# Reshaping an antibody against an addiction module antitoxin

The target was an addiction module antitoxin: MRDVSWLPSAEDDLAQIISYIAERSPQAARNLRQRIDLAVRSLARHPCRYRVGRVVGTRELVVHVNYVVAYRVTERAIEVIDILHARREYPSD

The starting antibody Fv, numbered sequentially along each chain: VH: EVQLQQSGPELVRPGASMKISCKASGYTFTIYKMNWVKQSHGKNLEWIGLIFPHNGKTSYNQKFKGKATLTVDKSSSTAYMELLSLTSEDSAVYYCARPDLGPWSRGALRYWGQGTTLTVSS VL: QAVVTQESALTTSPGETVTLTCRSSTGTPISRYQVNWVQEKPDHLFTGLIGGASVRLPGVPARFSGSLIGDKAALTITGAQTEDEAIYFCALRYSRFWVFGGGTKLTVL

The two are predicted to dock like this:
Amino acid sequence: MRDVSWLPSAEDDLAQIISYIAERSPQAARNLRQRIDLAVRSLARHPCRYRVGRVVGTRELVVHVNYVVAYRVTERAIEVIDILHARREYPSD
Amino acid sequence: EVQLQQSGPELVRPGASMKISCKASGYTFTIYKMNWVKQSHGKNLEWIGLIFPHNGKTSYNQKFKGKATLTVDKSSSTAYMELLSLTSEDSAVYYCARPDLGPWSRGALRYWGQGTTLTVSS
Amino acid sequence: QAVVTQESALTTSPGETVTLTCRSSTGTPISRYQVNWVQEKPDHLFTGLIGGASVRLPGVPARFSGSLIGDKAALTITGAQTEDEAIYFCALRYSRFWVFGGGTKLTVL
Repeated sequence: MRDVSWLPSAEDDLAQIISYIAERSPQAARNLRQRIDLAVRSLARHPCRYRVGRVVGTRELVVHVNYVVAYRVTERAIEVIDILHARREYPSD
Repeated sequence: EVQLQQSGPELVRPGASMKISCKASGYTFTIYKMNWVKQSHGKNLEWIGLIFPHNGKTSYNQKFKGKATLTVDKSSSTAYMELLSLTSEDSAVYYCARPDLGPWSRGALRYWGQGTTLTVSS
Repeated sequence: QAVVTQESALTTSPGETVTLTCRSSTGTPISRYQVNWVQEKPDHLFTGLIGGASVRLPGVPARFSGSLIGDKAALTITGAQTEDEAIYFCALRYSRFWVFGGGTKLTVL
């Protein structure tokens, strides 16, 4: 099984999303973070289960109506490339 | 449509401070970070920093800490960059730039202001 | 601090395919950056072209494409046009920080 690795830009984007939500609802922020962590962990067992992404060589894992995990599978790792926000606004929680 | 209108060119003396404005229109100002970029010698680009208008939080390139200060005025949808203790090395064109938030393109610097030329002359 | 290397200049002709490259000189592979491309036309007219290494931004002509090839990011213009004469910068995002390449001046004759 491959290890999961995050691009630093994706880590930064996640941190900002979670921080924004936590200002309004600490519980919603914890819940979303847990959903993302669990979903990303499942990629080690099922790296190719989720839909092929718009970008060639990538896949997309929907973790929430407004959030999608973009990742790719390499020889050594599963790389989380981006956290895609479906709207320009932050979620209402 | 999205527009970033910057303040006009400036000629200033060494040691002075000056503030460049970037007025945003055509979108919700508070949900997009505003980036600032320096262009030297008509080509070289350096990222100065960013500000998130929602909460005023900033991040700076270490090179520009103490040189640049980023602020926003949410009521006028305007971002500002103040440059301190100007020297001839600060002569350049300065840009504000707004990222895209679309899928896979998040963070890409899609929209740029027209640039503000700063000349520091003794 | 990363040094981002691009060709300083390239010349092409209308209708030709040209590829511009972008490489990081650190030990960090280019794939670890969020790779972007921006275009500068005369009089400081900057426009984003490509985000996420290969995603065209809205309004960008289909002749522009981006990719990762080995240790490089590439911007390909398929069927170059005279209005494509410009300076092209790759822009690498690492966390919240950006590093720009030196820019490639593309001449279309």

Every structure and outcome here is a computed prediction, untested by experiment.

## Heavy CDR1 and CDR3, and the light loops

Heavy Y32W + P103Y was evaluated for binding, and the prediction was favorable. Heavy Tyr32 had no steady partner, whereas tryptophan reached target Tyr90. Heavy Pro103 had only grazed target Leu84; tyrosine lay against target Arg54, Glu60 and Leu84 and hydrogen-bonded to Glu60. Its backbone also bonded to that of target His85, plausibly using the amide hydrogen that proline lacks. The pose shifted, and heavy Leu101 and Arg106 gained contacts. Neither mutation could be credited alone, and both entered the running best.

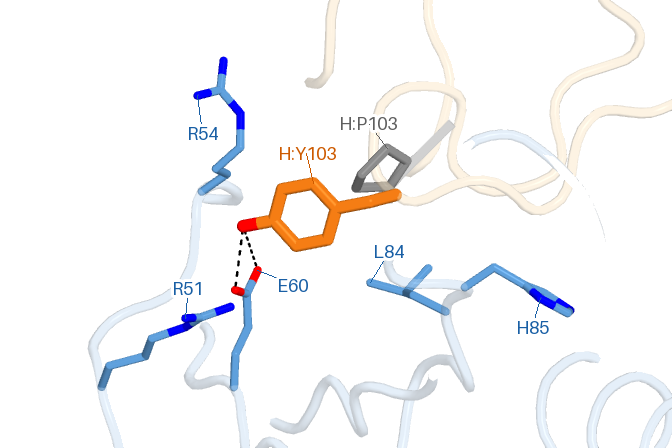
Heavy P103Y, with the old side chain gray, the new one orange, and target Arg54, Glu60, Leu84 and His85 blue. These views use one predicted model apiece and draw its polar contacts as dashes; the text goes by what most predictions agree on, which may be fewer bonds.

With light R93S + Y94F + S95Y, predicted binding fell sharply. Light Arg93 had formed salt bridges with target Asp12 and Asp13, while light Tyr94 and Ser95 rested on target Pro8. The variant could not be placed reliably, but removing a positive charge from this acidic patch was a likely cost.

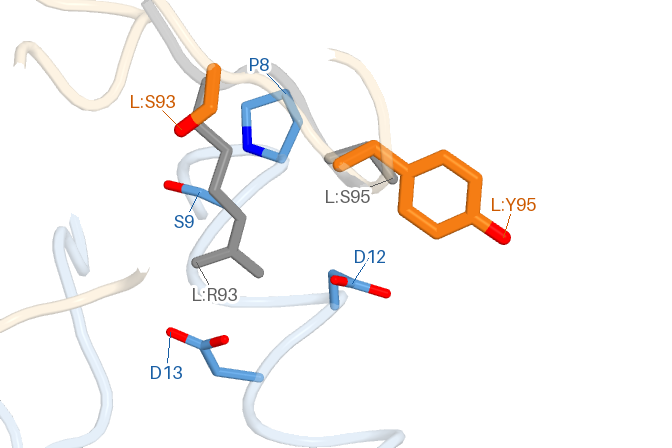
Light R93S + S95Y overlaid on the earlier pose, near target Pro8, Ser9, Asp12 and Asp13.

Light S31K + R32W was predicted to bind far more loosely than the running best. Light Ser31 had made a backbone hydrogen bond to target Arg72. Light Arg32 had hydrogen-bonded to target Ser5 and the Trp6 backbone, touched Leu7 and paired with Glu79. No trustworthy pose emerged, though tryptophan seemed a poor substitute in such a polar network.

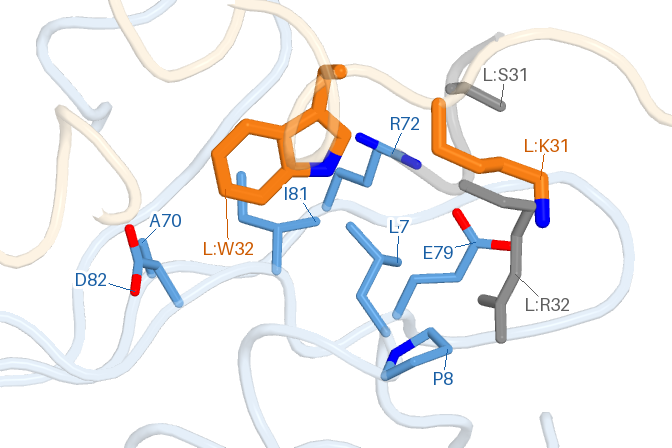
Light S31K + R32W overlaid on the earlier pose, near target Leu7, Arg72 and Glu79.

For heavy W32Y + light R32E, the computed verdict was unfavorable. Restoring heavy Tyr32 gave up target Tyr90. Light Glu32 merely brushed target Leu7 and Pro8, losing arginine's hydrogen bonds and its salt bridge to target Glu79, which a negative side chain would tend to repel. The pose moved, and heavy Leu101 lost its hold on target Asp13 and the His85 backbone.

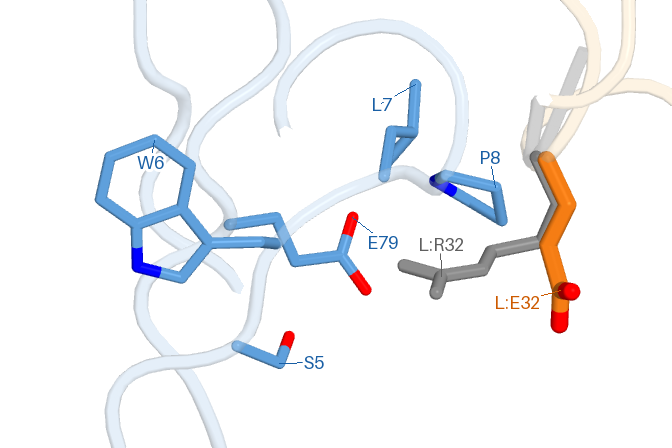
Light R32E beside target Ser5, Trp6, Leu7, Pro8 and Glu79.

## Along the target helix from Pro8 to Tyr20

Making heavy F52Y + light S95Q sent predicted binding steeply down. Heavy Phe52 had leaned on target Gln16, and light Ser95 on target Pro8. Both replacements were larger and might have crowded the helix, but without a dependable pose the cause remained open.

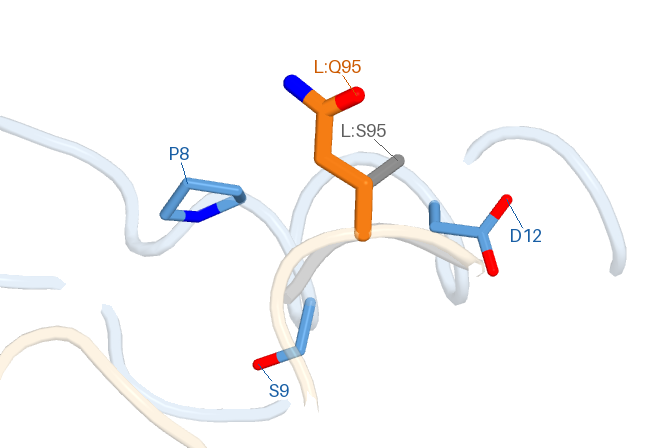
Light S95Q overlaid on the earlier pose, near target Pro8, Ser9 and Asp12.

Light Y33F + S95R was modelled as a looser binder than the running best. Light residue 33 skimmed target Leu7 with or without its hydroxyl. Light Arg95 kept serine's contact with target Pro8, reached Asp12 and added a salt bridge to Glu11. These apparent gains did not explain the decline.

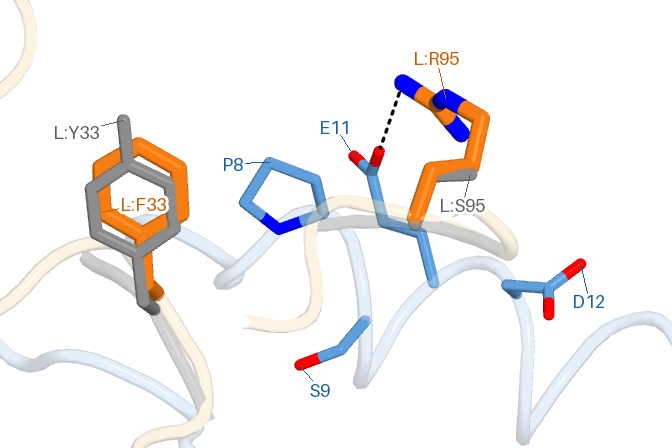
Light Y33F + S95R with target Pro8, Glu11 and Asp12.

The prediction for heavy T28N + heavy K33E + light S31N was strongly unfavorable. Heavy Lys33 had paired with target Asp12 and lain against Gln16; glutamate lost the salt bridge and hardly reached Gln16. Heavy Leu101 and Tyr103 also lost their backbone bonds to target His85. Meanwhile, heavy Asn28 gained a hydrogen bond to target Tyr20, and light Asn31 added contact with target Arg72. The charge reversal near an aspartate was the likeliest culprit, though it was not isolated.

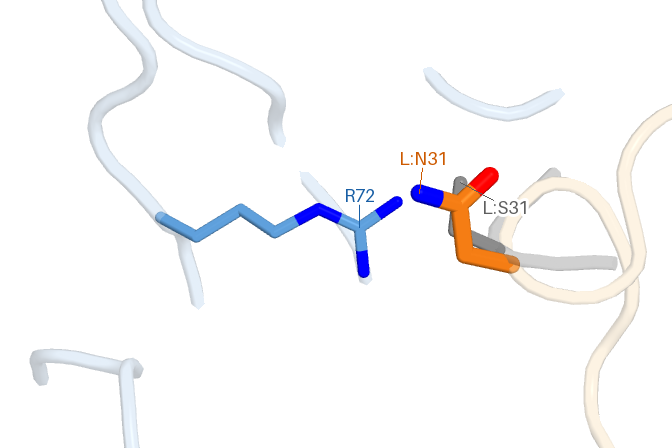
Light S31N beside target Arg72.

## The heavy loops and their edges

With heavy G102E + Y103M, expected binding went down. Heavy Gly102 had scarcely met the target, and glutamate gained a salt bridge to target Arg88. Heavy Met103 touched target Val68 and Leu84 and kept the His85 backbone bond, but lost tyrosine's contacts with Arg54 and Glu60. The pose shifted, perhaps because replacing a flexible glycine altered the loop.

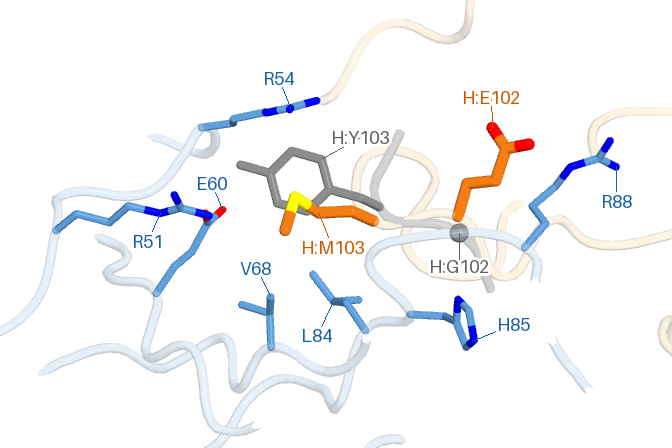
Heavy G102E + Y103M among target Arg54, Glu60, Val68, Leu84, His85 and Arg88.

Heavy N55H + R110L came out looser than the running best in the prediction. Neither original residue had a steady target contact, and afterward heavy His55 only brushed target Ser19 and Glu23. Light Gln34 and Arg96 gained contacts, while heavy Leu101 lost target Asp13. This mixed picture offered no clear explanation.

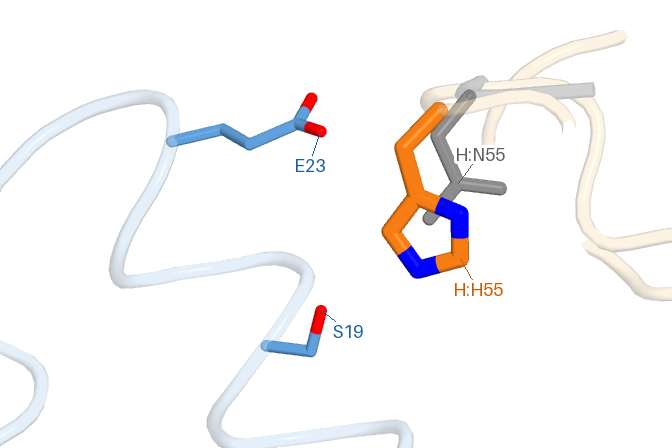
Heavy N55H near target Ser19 and Glu23.

Heavy W32Y + K33Y drew a strongly unfavorable prediction. The mutations removed the tryptophan lying against target Tyr90 and the lysine that engaged target Asp12 and Gln16. The new complex could not be modelled with confidence, but the result again suggested that heavy position 33 needed a positive charge.

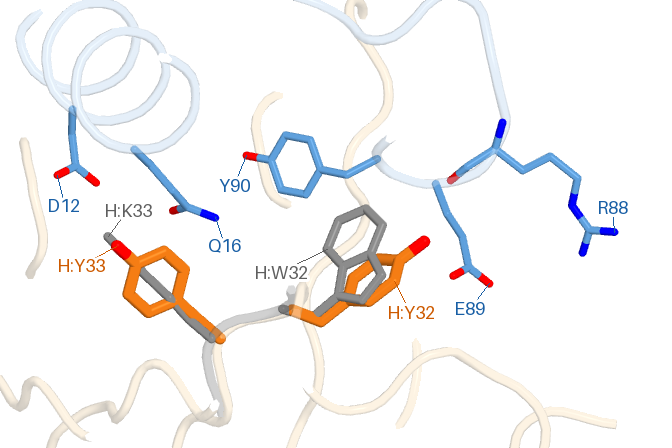
Heavy W32Y + K33Y overlaid on the earlier pose, near target Asp12, Gln16 and Tyr90.

## Around target Arg72, Asp82 and Leu84

With heavy G26N + light S31R, predicted binding stayed put, and the running best was unchanged. Heavy residue 26 had no steady target contact in either form. Light Arg31 kept the backbone bond to target Arg72 and gained a salt bridge to Glu79, but it also brought its positive charge close to Arg72. Attraction and repulsion may have cancelled.

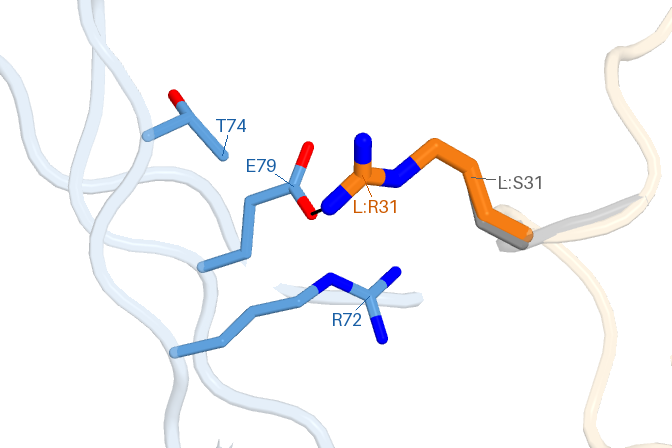
Light S31R with target Arg72, Thr74 and Glu79.

Heavy R110Q + light Q34L + light S54D was expected to bind more loosely than the running best. Light Leu34 traded glutamine's hydrogen bond to target Asp82 for contact with Ser9, plausibly a poor exchange at a polar site. Light residue 54 remained marginal, near target Val55. Heavy residue 110 still had no steady target partner, and heavy Arg106 lost its salt bridge to target Glu60.

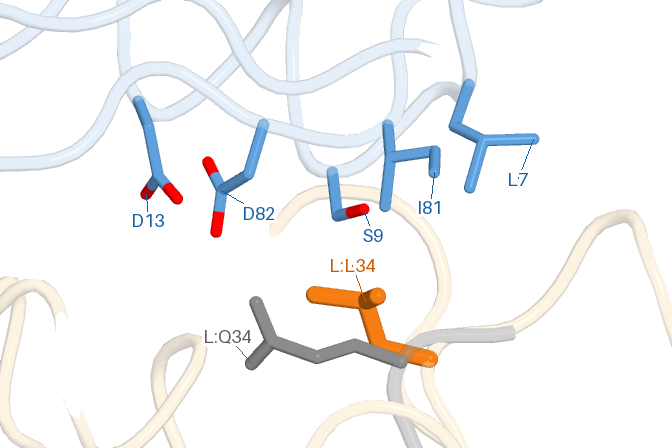
Light Q34L near target Ser9, Ile81 and Asp82.

The computed call on heavy Y103L + light S31T was neutral, and neither mutation was kept. Heavy Leu103 lost the hydrogen bonds to target Glu60 and His85 but nestled among Arg54, Val68, Leu84 and Ala86. Light Thr31 preserved the backbone bond to target Arg72. Hydrophobic contact, along with new interactions from heavy Trp32 and light Gln34, may have compensated for the missing tyrosine.

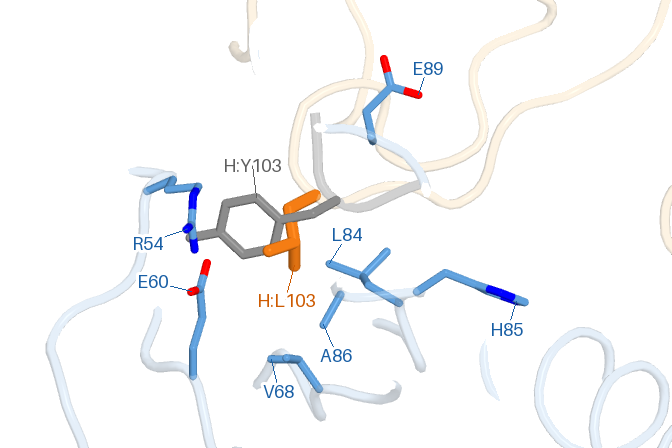
Heavy Y103L among target Arg54, Glu60, Val68, Leu84 and Ala86.

Making heavy Y27F + light S31G left predicted binding about level, so the running best stood. Heavy residue 27 formed no lasting target contact before or after. Even glycine at light 31 maintained the bond to target Arg72, as suited an interaction made through the backbone.

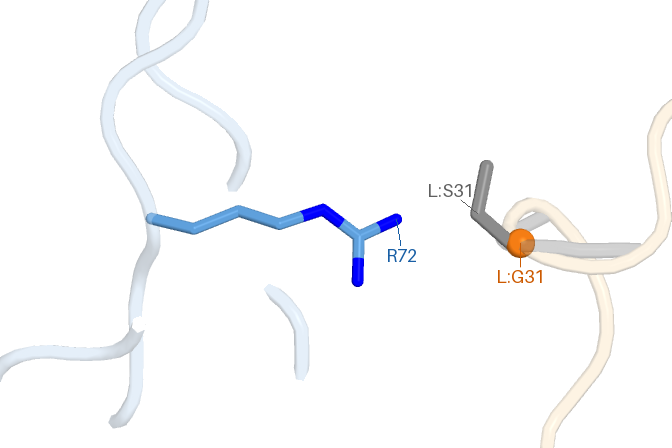
Light S31G beside target Arg72.

## Heavy CDR1 and the target's aspartates

Heavy I31L + heavy K57D + light Q34R was predicted to bind more tightly than the running best, and replaced it. Heavy Leu31 kept isoleucine's contact with target Tyr20 and added a backbone hydrogen bond to Gln16. Light Arg34 turned a hydrogen bond with target Asp82 into a salt bridge, despite the like charge of target Arg72 nearby. Heavy residue 57 had no steady target partner either way. Light Arg93 gained a bond to the target Ser9 backbone, while light Arg32 lost its bond to target Trp6. The new charge pair was a plausible contributor, but no design isolated it.

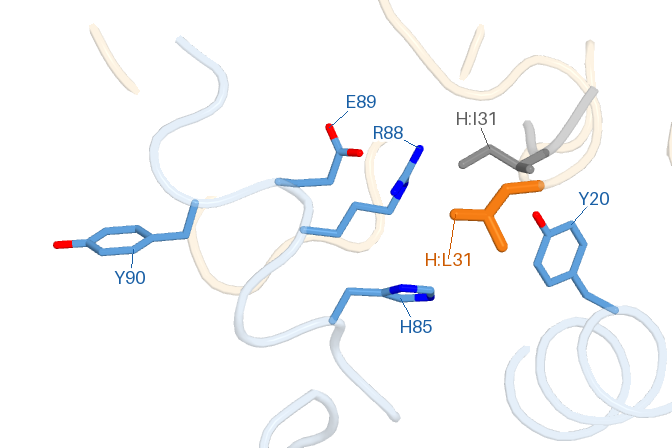
Heavy I31L with target Tyr20, His85 and Tyr90.

For heavy L31H + light R96Y, the prediction was strongly unfavorable. Heavy His31 stayed against target Tyr20 and added a hydrogen bond to it. Light Tyr96, however, hardly reached target Asp12, where arginine had formed a salt bridge. The pose shifted, separating heavy His54 from target Ser19. Losing another positive partner of the acidic patch probably mattered, although the histidine could not be cleared.

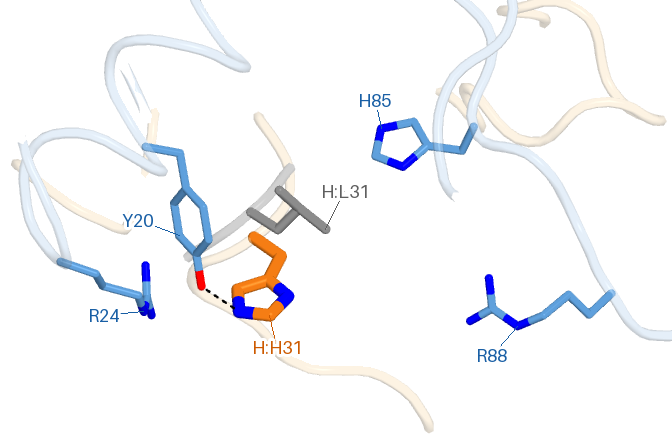
Heavy L31H near target Tyr20, Arg24, His85 and Arg88.

With heavy L31T + K33R, predicted binding went up, and both mutations were carried forward. Heavy Thr31 still rested on target Tyr20, without leucine's backbone bond to Gln16. Heavy Arg33 retained lysine's salt bridge to target Asp12 and its contact with Gln16. Arginine's broader charged group may have fitted better, but the contacts alone did not explain the gain. Heavy Leu101 lost target Asp13 here too, suggesting that this contact was dispensable.

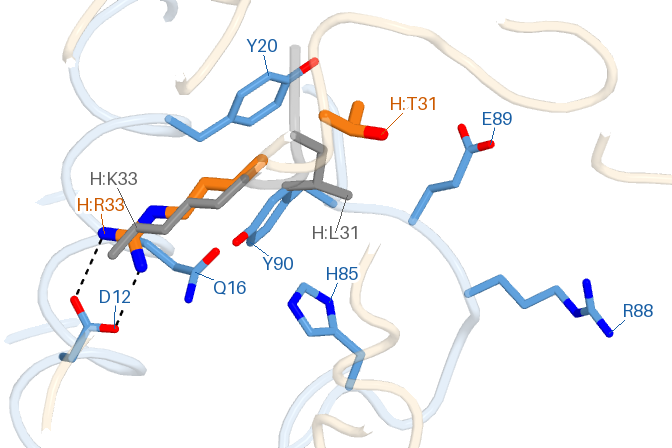
Heavy L31T + K33R with target Asp12, Gln16 and Tyr20.

## The whole interface

The best design overall was: VH: EVQLQQSGPELVRPGASMKISCKASGYTFTTWRMNWVKQSHGKNLEWIGLIFPHNGDTSYNQKFKGKATLTVDKSSSTAYMELLSLTSEDSAVYYCARPDLGYWSRGALRYWGQGTTLTVSS VL: QAVVTQESALTTSPGETVTLTCRSSTGTPISRYRVNWVQEKPDHLFTGLIGGASVRLPGVPARFSGSLIGDKAALTITGAQTEDEAIYFCALRYSRFWVFGGGTKLTVL

It carried heavy I31T + Y32W + K33R + K57D + P103Y and light Q34R. Its interface was modelled with confidence, and it was predicted to bind far better than the starting antibody.

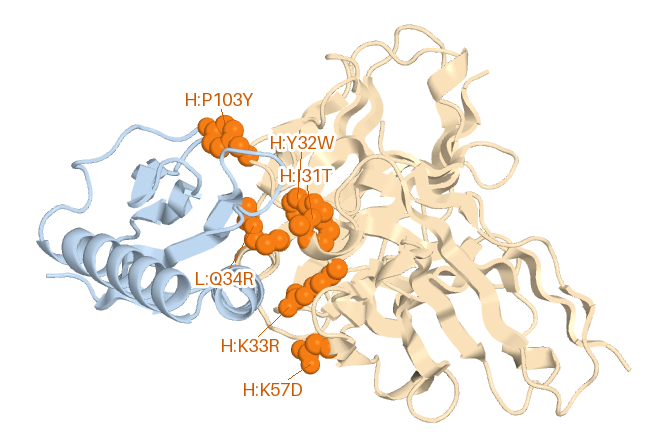
The final complex, with the target pale blue, the binder pale orange and side chains that differ from the start as orange spheres.

Above all, the predictions favored positive side chains facing the target's aspartates: heavy Arg33 and light Arg96 at Asp12, light Arg93 at Asp12 and Asp13, and light Arg34 at Asp82. Every design that removed the positive charge at heavy 33, light 93 or light 96 fared far worse, although each also carried other mutations.

Around those charges, they favored broad contact from the heavy chain. Its Thr31, Phe52 and His54 covered target Tyr20, and its Trp32 ended up against target His85. Heavy Leu101 and Tyr103 bonded to the His85 backbone, while heavy Tyr103, Trp104 and Arg106 engaged the patch around target Arg54 and Glu60. Heavy 103 appeared to suit tyrosine or leucine, and light 31, working through its backbone, tolerated serine, glycine, threonine or arginine.

The predictions argued against acidic or aromatic replacements for the partners of target Asp12. More tentatively, they argued against replacing light Arg32 or heavy Gly102, putting leucine at light 34, or enlarging light Ser95 beside target Pro8. An added salt bridge did not guarantee a predicted gain, and the favored designs all kept the positive charges around target Asp12 and Asp13 in place.